Changing a minibinder against flavodoxin

The starting design is a three-helix minibinder of 71 residues that lies across the surface loops of a flavodoxin from Oscillospiraceae.

Target sequence: MKIAVRYYTRSGNTKKLAEAIADAVKVDAKDVTIPLMEKADILFLGCSYYAFDVDEAVKNFISENRKNIGKIVCFGTSAMMKSMIKPVKKVADAAGVQVAKDDFHCKGSFGPMHKGKPDENDLKRAADFAKMIMEQ

Starting binder sequence: GEIEEFEKKFEELKDQVFDLYLKKFGEEPDEEIDDEFEEFKNAIIEEGKKGNPAFRRFALRYLKIAIKRLQ

Folding the sequences together gives this model.
Amino acid sequence: MKIAVRYYTRSGNTKKLAEAIADAVKVDAKDVTIPLMEKADILFLGCSYYAFDVDEAVKNFISENRKNIGKIVCFGTSAMMKSMIKPVKKVADAAGVQVAKDDFHCKGSFGPMHKGKPDENDLKRAADFAKMIMEQ
Amino acid sequence: GEIEEFEKKFEELKDQVFDLYLKKFGEEPDEEIDDEFEEFKNAIIEEGKKGNPAFRRFALRYLKIAIKRLQ
């Protein structure tokens, strides 16, 4: 089984999650500017959810790397939403890429909100999530 | 005052976000979203009282960006 971790981050919040996940599944975390050079059976794709959508860089990564993605497992941070699988799934469906129903999300620091998030407990939860996905 | 004007505009933009979200995704945001927006609004007001009124513009800009993305 081949695993990759890719992330987009606005302020470093999602990068923290990506590194915890990558550590748990024993790969390097790389940002979405680094293409998939070989097929990943599972791609953990990290999003910084801002204003109810994900960045164009995430959308472009899915489209450009579609042939090397077996299944996307979403993770991310947000200020006020629990999950934004829907924006990712819209792009992935158009590209013919499967998106897992399970995702990981937590709060990230945002203006005066959620200072200190993601915290160490969030990182542990992200790592545990990644291990659970590997056991499926 | 300035706080009342902010609250009125905040609620107006929030309502537009909710309407557009429903149109785009066919469902309402999660049940906790109202409480989260209230927490956000109140945190911005408190920062203004502490001498950081620019956070009000930050919040309104964020909602306007959300409206554009949901259209």

All three binder helices help surround the target's Phe52. Helix 2 also runs past the target's Met80, Met81 and Met113, while helix 3 covers its Tyr50, Ala51 and the stretch from Phe110 to Pro112. Acidic binder residues pair with the target's Lys82, Lys86 and Lys107. All structures and binding effects here are computed estimates that experiments would have to confirm.

1. What does F25N/I33E do to the starting design? In helix 1, Phe25 rests against the target's Lys86, and in helix 2, Ile33 touches its Met81. The mutant is predicted to bind worse. It has no reliable pose, so its contacts are unknown, but polar groups are plausibly poor substitutes for two hydrophobic contacts.

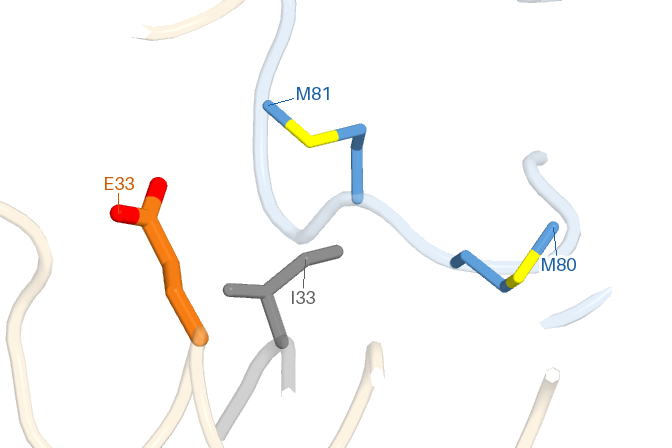
I33E near the target's Met80 and Met81, laid onto the earlier pose, with the old side chain gray, the new one orange and target residues blue. The close-ups each come from a single predicted structure, whose polar contacts are dashed; the description keeps to bonds found in a majority of the models.

2. How does E39D/F40K fare? Both positions lie in helix 2, where Glu39 touches the target's Met113 and Phe40 sits among its Met80, Phe110 and Met113. This mutant ranks lower than the start. Its placement is again uncertain, though putting a charged lysine into that greasy cluster is a likely cost.

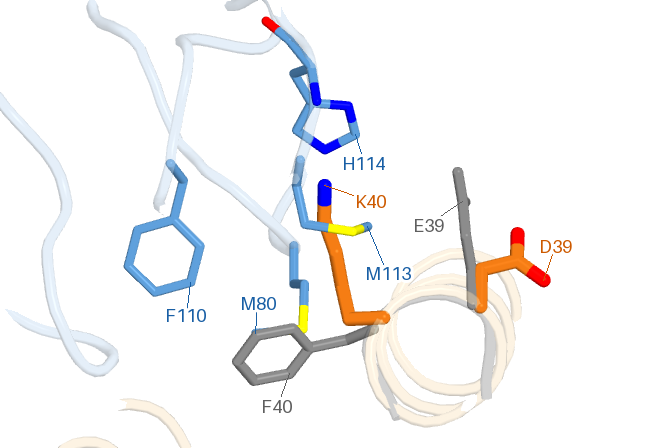
F40K and E39D laid onto the earlier pose, with the target's Met80, Phe110, Met113 and His114.

3. What happens with E39Q/E47A? These helix 2 glutamates lean on the target's Met113 and Pro112, respectively. Predicted binding is about the same, and the starting design remains the current lead. Gln39 finds no lasting partner and Ala47 only grazes Pro112, suggesting that neither original contact contributes much.

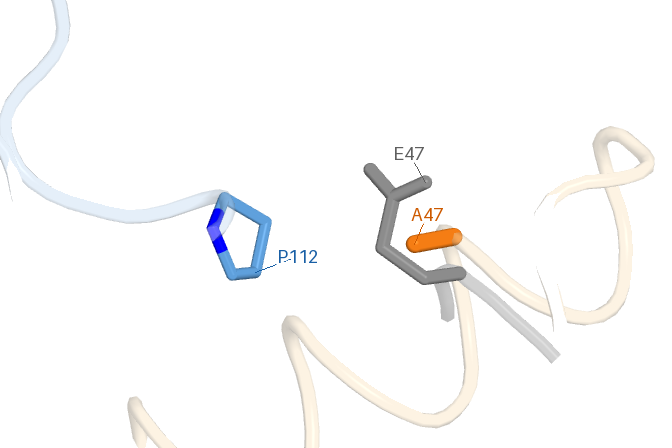
E47A beside the target's Pro112.

4. What is the effect of E36M/F58M? Glu36 in helix 2 touches the target's Met80 and forms a salt bridge with its Lys107, while Phe58 in helix 3 covers its Phe110 and Gly111. The pair is predicted to improve binding and becomes the current lead. The methionines keep the packing contacts. The Lys107 bridge goes, but the binder's loop residue Asp30 gains one to the target's Lys82. Flexible, nonpolar side chains may fit this patch better, though the two changes cannot be credited separately.

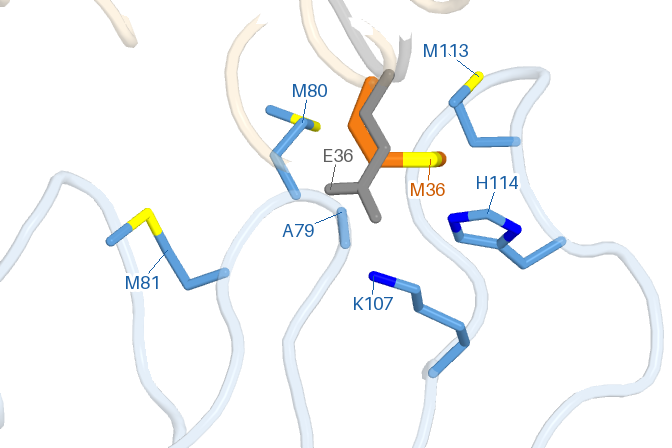
E36M with the target's Ala79, Met80, Met81, Lys107, Met113 and His114.

5. How does the current lead respond to D30Y/F37Y? Asp30 pairs with the target's Lys82, and Phe37 in helix 2 spans its Phe52 and Met80. The modelled interaction gets much weaker. Tyr37 keeps both partners, while Tyr30 lies along the target's Met80 to Lys82 and hydrogen bonds to the Met80 backbone. However, the salt bridge is gone, the binder's Phe25 leaves Lys86, and its Ile33 shifts from Met81 to Phe52. The added bulk may displace this end of the binder.

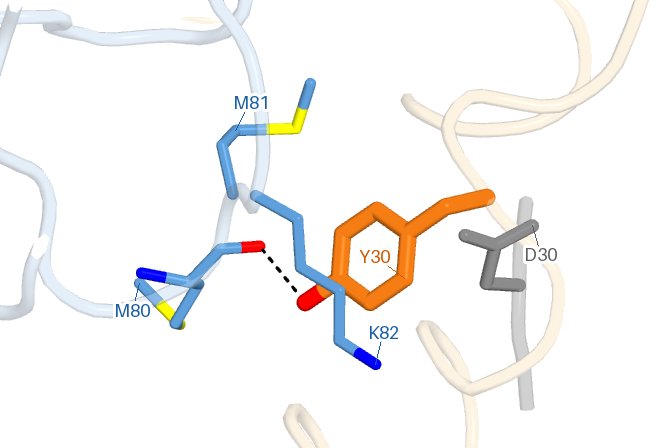
D30Y with the target's Met80, Met81 and Lys82.

6. What about D30E/F40Y? Asp30 bridges to the target's Lys82, and Phe40 nestles among its Met80, Phe110 and Met113. The mutant is predicted to bind more weakly. Both new residues keep those partners, yet the binder's Met58 loses Phe110 and Gly111, and its Phe25 loses Lys86. A longer acid or a hydroxyl in the nonpolar cluster could be nudging the helices out of place.

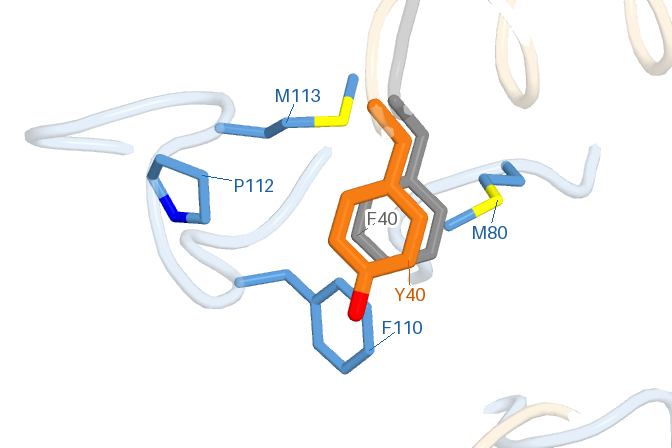
F40Y with the target's Met80, Phe110, Pro112 and Met113.

7. Where does M36V/R69F rank? Met36 lies against the target's Met80, while Arg69 in helix 3 touches its Ala51 and Asp53 and hydrogen bonds to its Tyr50 backbone. It ranks far lower. Val36 still reaches Met80, but Phe69 keeps only Ala51, and the binder's Tyr62 loses a hydrogen bond to the Ala51 backbone. A phenyl ring cannot donate hydrogen bonds as arginine does, which probably matters, although the shorter valine may contribute too.

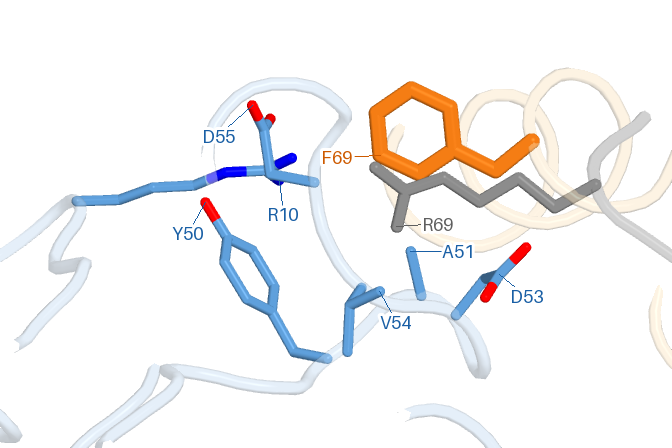
R69F with the target's Arg10, Tyr50, Ala51, Asp53, Val54 and Asp55.

8. What follows from D30F/E47N? Asp30 is the partner of the target's Lys82, and Glu47 rests on its Pro112. These changes are predicted to impair binding severely. Phe30 spreads over the target's Met80, Met81 and Lys82 without a salt bridge, the binder's Ile33 loses Met81, and Asn47 hardly reaches Pro112. Since an earlier mutant tolerated a similar loss at 47, the ring at 30 is the likelier cause.

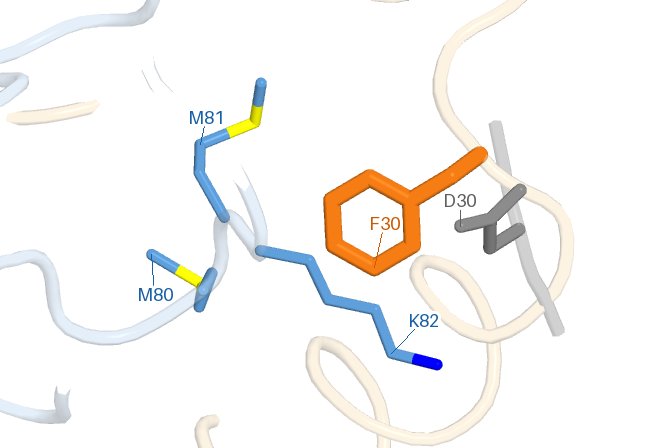
D30F with the target's Met80, Met81 and Lys82.

9. How does D30E/I44F compare? Asp30 pairs with the target's Lys82, and Ile44 in helix 2 touches its Pro112. The mutant is predicted to bind far worse. This time Glu30 holds no stable contact. Phe44 reaches the target's Phe110, Pro112 and Met113, but the binder's Ala43 comes off Pro112 and its Phe25 off Lys86. The ring may be wedging the surfaces apart.

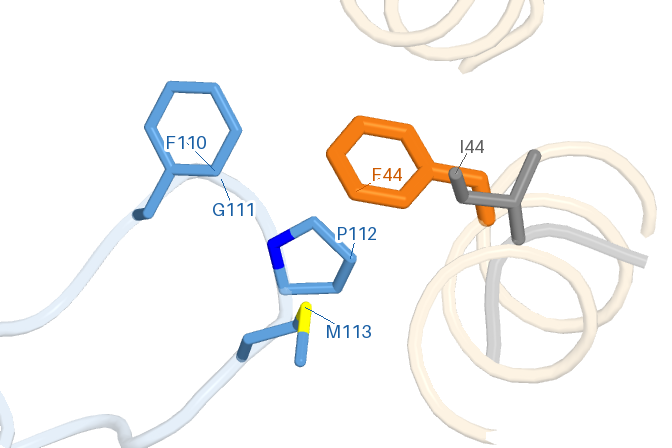
I44F with the target's Phe110, Gly111, Pro112 and Met113.

10. What does K24E/R69K do? Lys24 in helix 1 sits near the like-charged Lys90 of the target, and Arg69 touches the target's Ala51 and Asp53 while bonding to its Tyr50 backbone. The modelled interaction gets weaker. Glu24 finds no consistent partner. Lys69 forms a salt bridge with Asp53, but the backbone hydrogen bonds from binder positions 69 and 62 both vanish, as they did with Phe69. Positive charge alone seems not to replace arginine's branched tip.

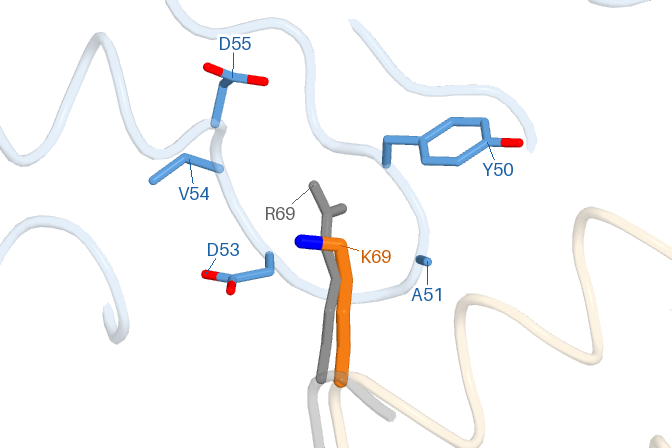
R69K with the target's Tyr50, Ala51, Asp53, Val54 and Asp55.

11. What is the outcome of F55R/L70Q? At opposite ends of helix 3, Phe55 covers the target's Gly111 and Pro112, and Leu70 touches its Phe52. The mutant ranks lower. Arg55 merely brushes Gly111, while Gln70 touches Phe52 and Asp53. The binder's Phe37 loses Phe52 and its Met58 loses Phe110. The lost hydrophobic packing probably outweighs a new salt bridge from the binder's Lys24 to Asp53.

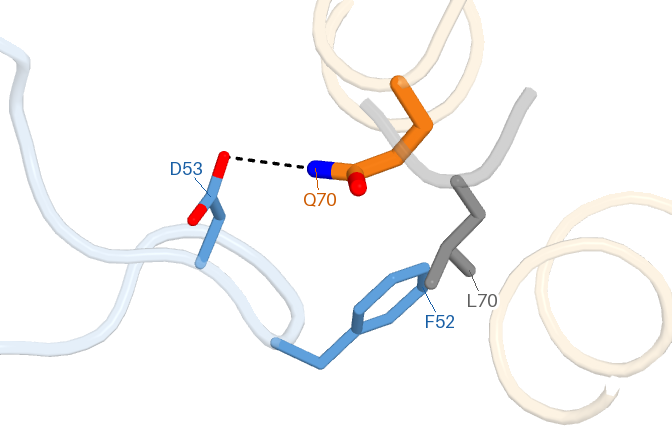
L70Q with the target's Phe52 and Asp53.

12. What happens with V17W/Y62L? Val17 in helix 1 touches the target's Phe52. Tyr62 in helix 3 contacts the target's Tyr50, Ala51, Met80 and Phe110 and hydrogen bonds to the Ala51 backbone. The mutant is predicted to bind much more weakly. No dependable pose emerges, but tryptophan could crowd Phe52, and leucine lacks both the reach and the hydroxyl of tyrosine.

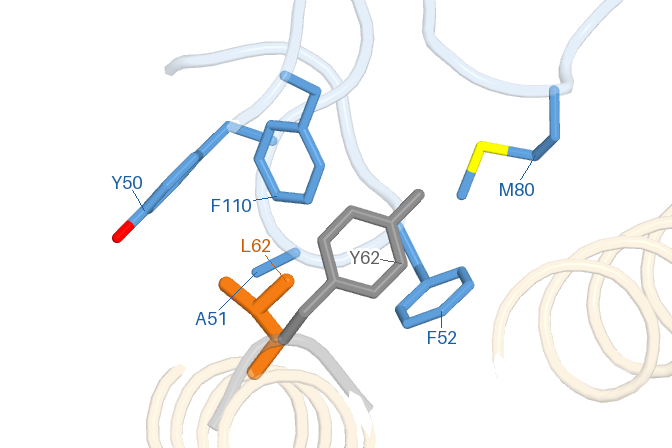
Y62L with the target's Tyr50, Ala51, Phe52, Met80 and Phe110.

13. How does A43K/F55Y fare? Ala43 in helix 2 touches the target's Pro112, and Phe55 lies over its Gly111 and Pro112. This mutant is predicted to bind better and takes over as the current lead. Lys43 extends to the target's Met113 as well as Pro112, while Tyr55 preserves the ring's contacts, which arginine did not. Lysine's long carbon chain may add useful packing, though either change could be responsible.

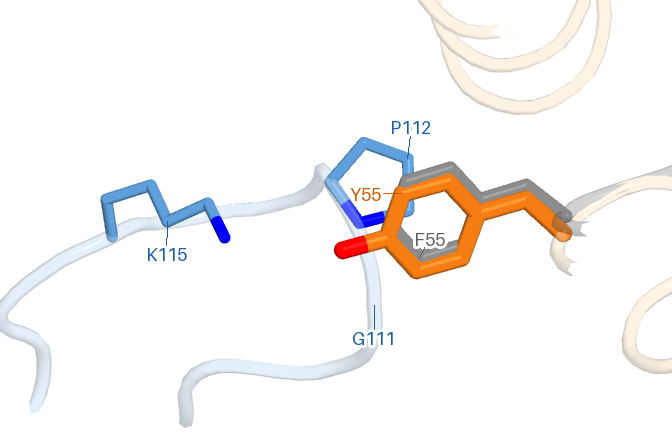
F55Y with the target's Gly111, Pro112 and Lys115.

14. What is the effect of V17A/I44T? Val17 contacts the target's Phe52, while Ile44 now only skims its Pro112. The mutant is predicted to bind more tightly and is carried forward as the current lead. Ala17 keeps Phe52, and Thr44 settles against Pro112. Along helix 1, Phe18 gains the target's Phe52, Tyr21 its Met81 and Phe25 its Pro87. Smaller side chains may let the binder sit closer, consistent with the poor showing of mutants with large rings at these positions.

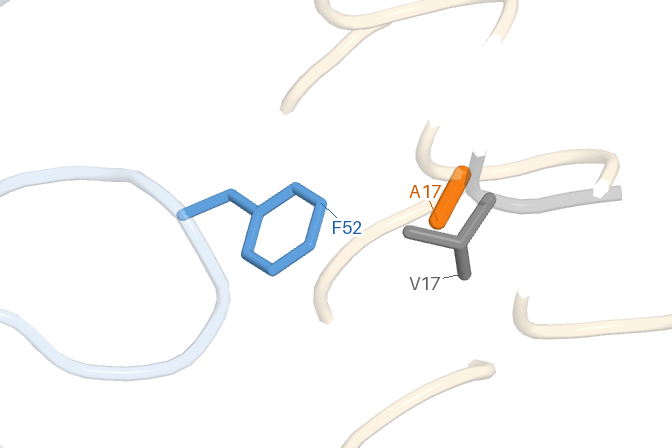
V17A beside the target's Phe52.

15. What about A17M/E39P? Ala17 touches the target's Phe52, and Glu39 its Met113. The modelled interaction gets far weaker. Met17 retains Phe52 and Pro39 scarcely meets Met113. The binder's Tyr21, Lys24 and Phe25 lose the target's Met81, Lys90 and Lys86, respectively. Methionine may push helix 1 outward, and proline, lacking a backbone NH, is likely to distort helix 2.

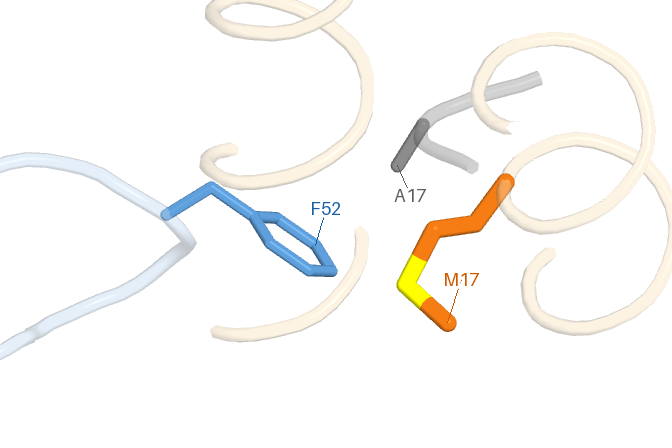
A17M beside the target's Phe52.

16. Where does D30P/E32N rank? Asp30 in the loop and Glu32 in helix 2 both form salt bridges with the target's Lys82. The mutant ranks far lower. Pro30 touches the target's Met81 instead, Asn32 is almost clear of Lys82, and several helix 1 contacts disappear. Removing both acids probably releases an anchor, and proline may also reshape the loop.

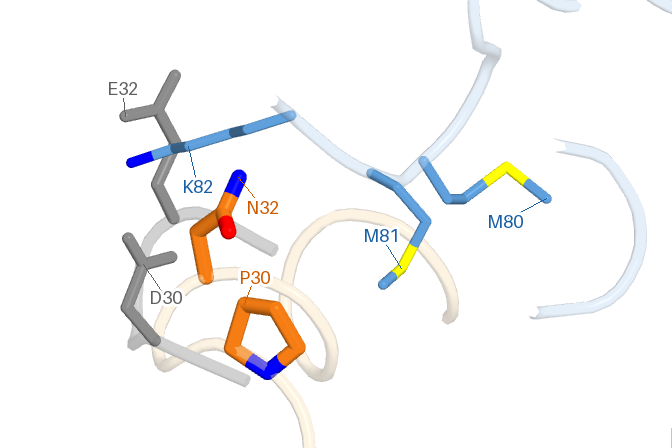
E32N and D30P with the target's Met80, Met81 and Lys82.

17. How does the current lead respond to M36E/Y62F? Met36 rests on the target's Met80, and Tyr62 lies among its Tyr50, Ala51, Met80 and Phe110, hydrogen bonded to the Ala51 backbone. The changes are predicted to impair binding greatly. Glu36 restores the bridge to the target's Lys107 and bonds to its His114. Phe62 keeps the packing but loses the hydrogen bond, and the binder's Lys43, Met58 and Ile65 each shed a contact. The missing hydroxyl, a charge beside Met80, or both may be to blame.

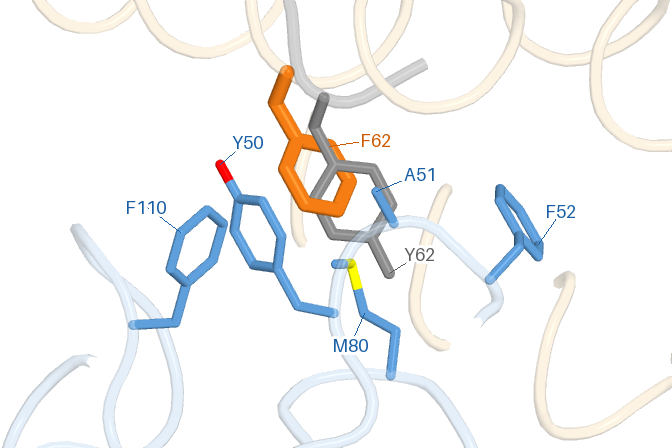
Y62F with the target's Tyr50, Ala51, Phe52, Met80 and Phe110.

The best design overall is mutant 14, which carries V17A/E36M/A43K/I44T/F55Y/F58M. It ranks far higher than the start, and its interface is predicted with confidence.

Final binder sequence: GEIEEFEKKFEELKDQAFDLYLKKFGEEPDEEIDDMFEEFKNKTIEEGKKGNPAYRRMALRYLKIAIKRLQ

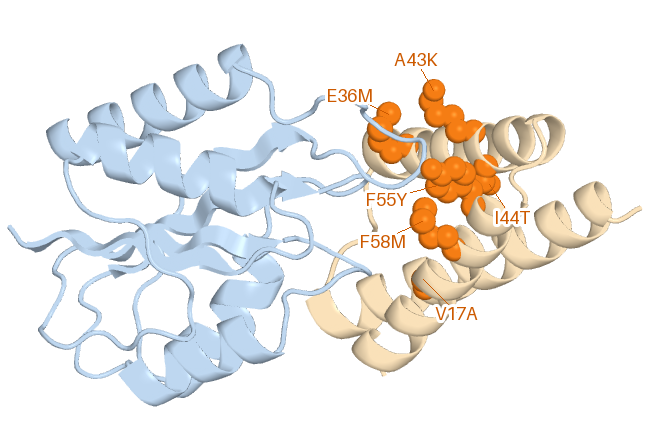
The whole final complex, with the target pale blue, the binder pale orange and side chains that differ from the start as orange spheres.

So what does this target want from a binder? Because the changes came in pairs, preferences at single positions remain inferences. The predictions favor a nonpolar core, with binder Phe18, Tyr21, Phe37, Ala66 and Leu70 around the target's Phe52, and binder Met36, Phe40 and Met58 over its Met80 and Phe110 patch. They favor small residues at binder positions 17 and 44, a ring at 55 and a long side chain at 43 beside the target's Pro112. Polar anchoring comes from binder Tyr62 and Arg69, which bond to the backbone of the target's Tyr50 loop, and from Asp30 and Glu32, which flank its Lys82.

The predictions disfavor bulk at binder positions 17, 30 and 44, charged or polar substitutes in the hydrophobic core, and proline within helix 2. An extra contact or salt bridge seldom appears to pay when it disturbs the packing and backbone hydrogen bonds around it.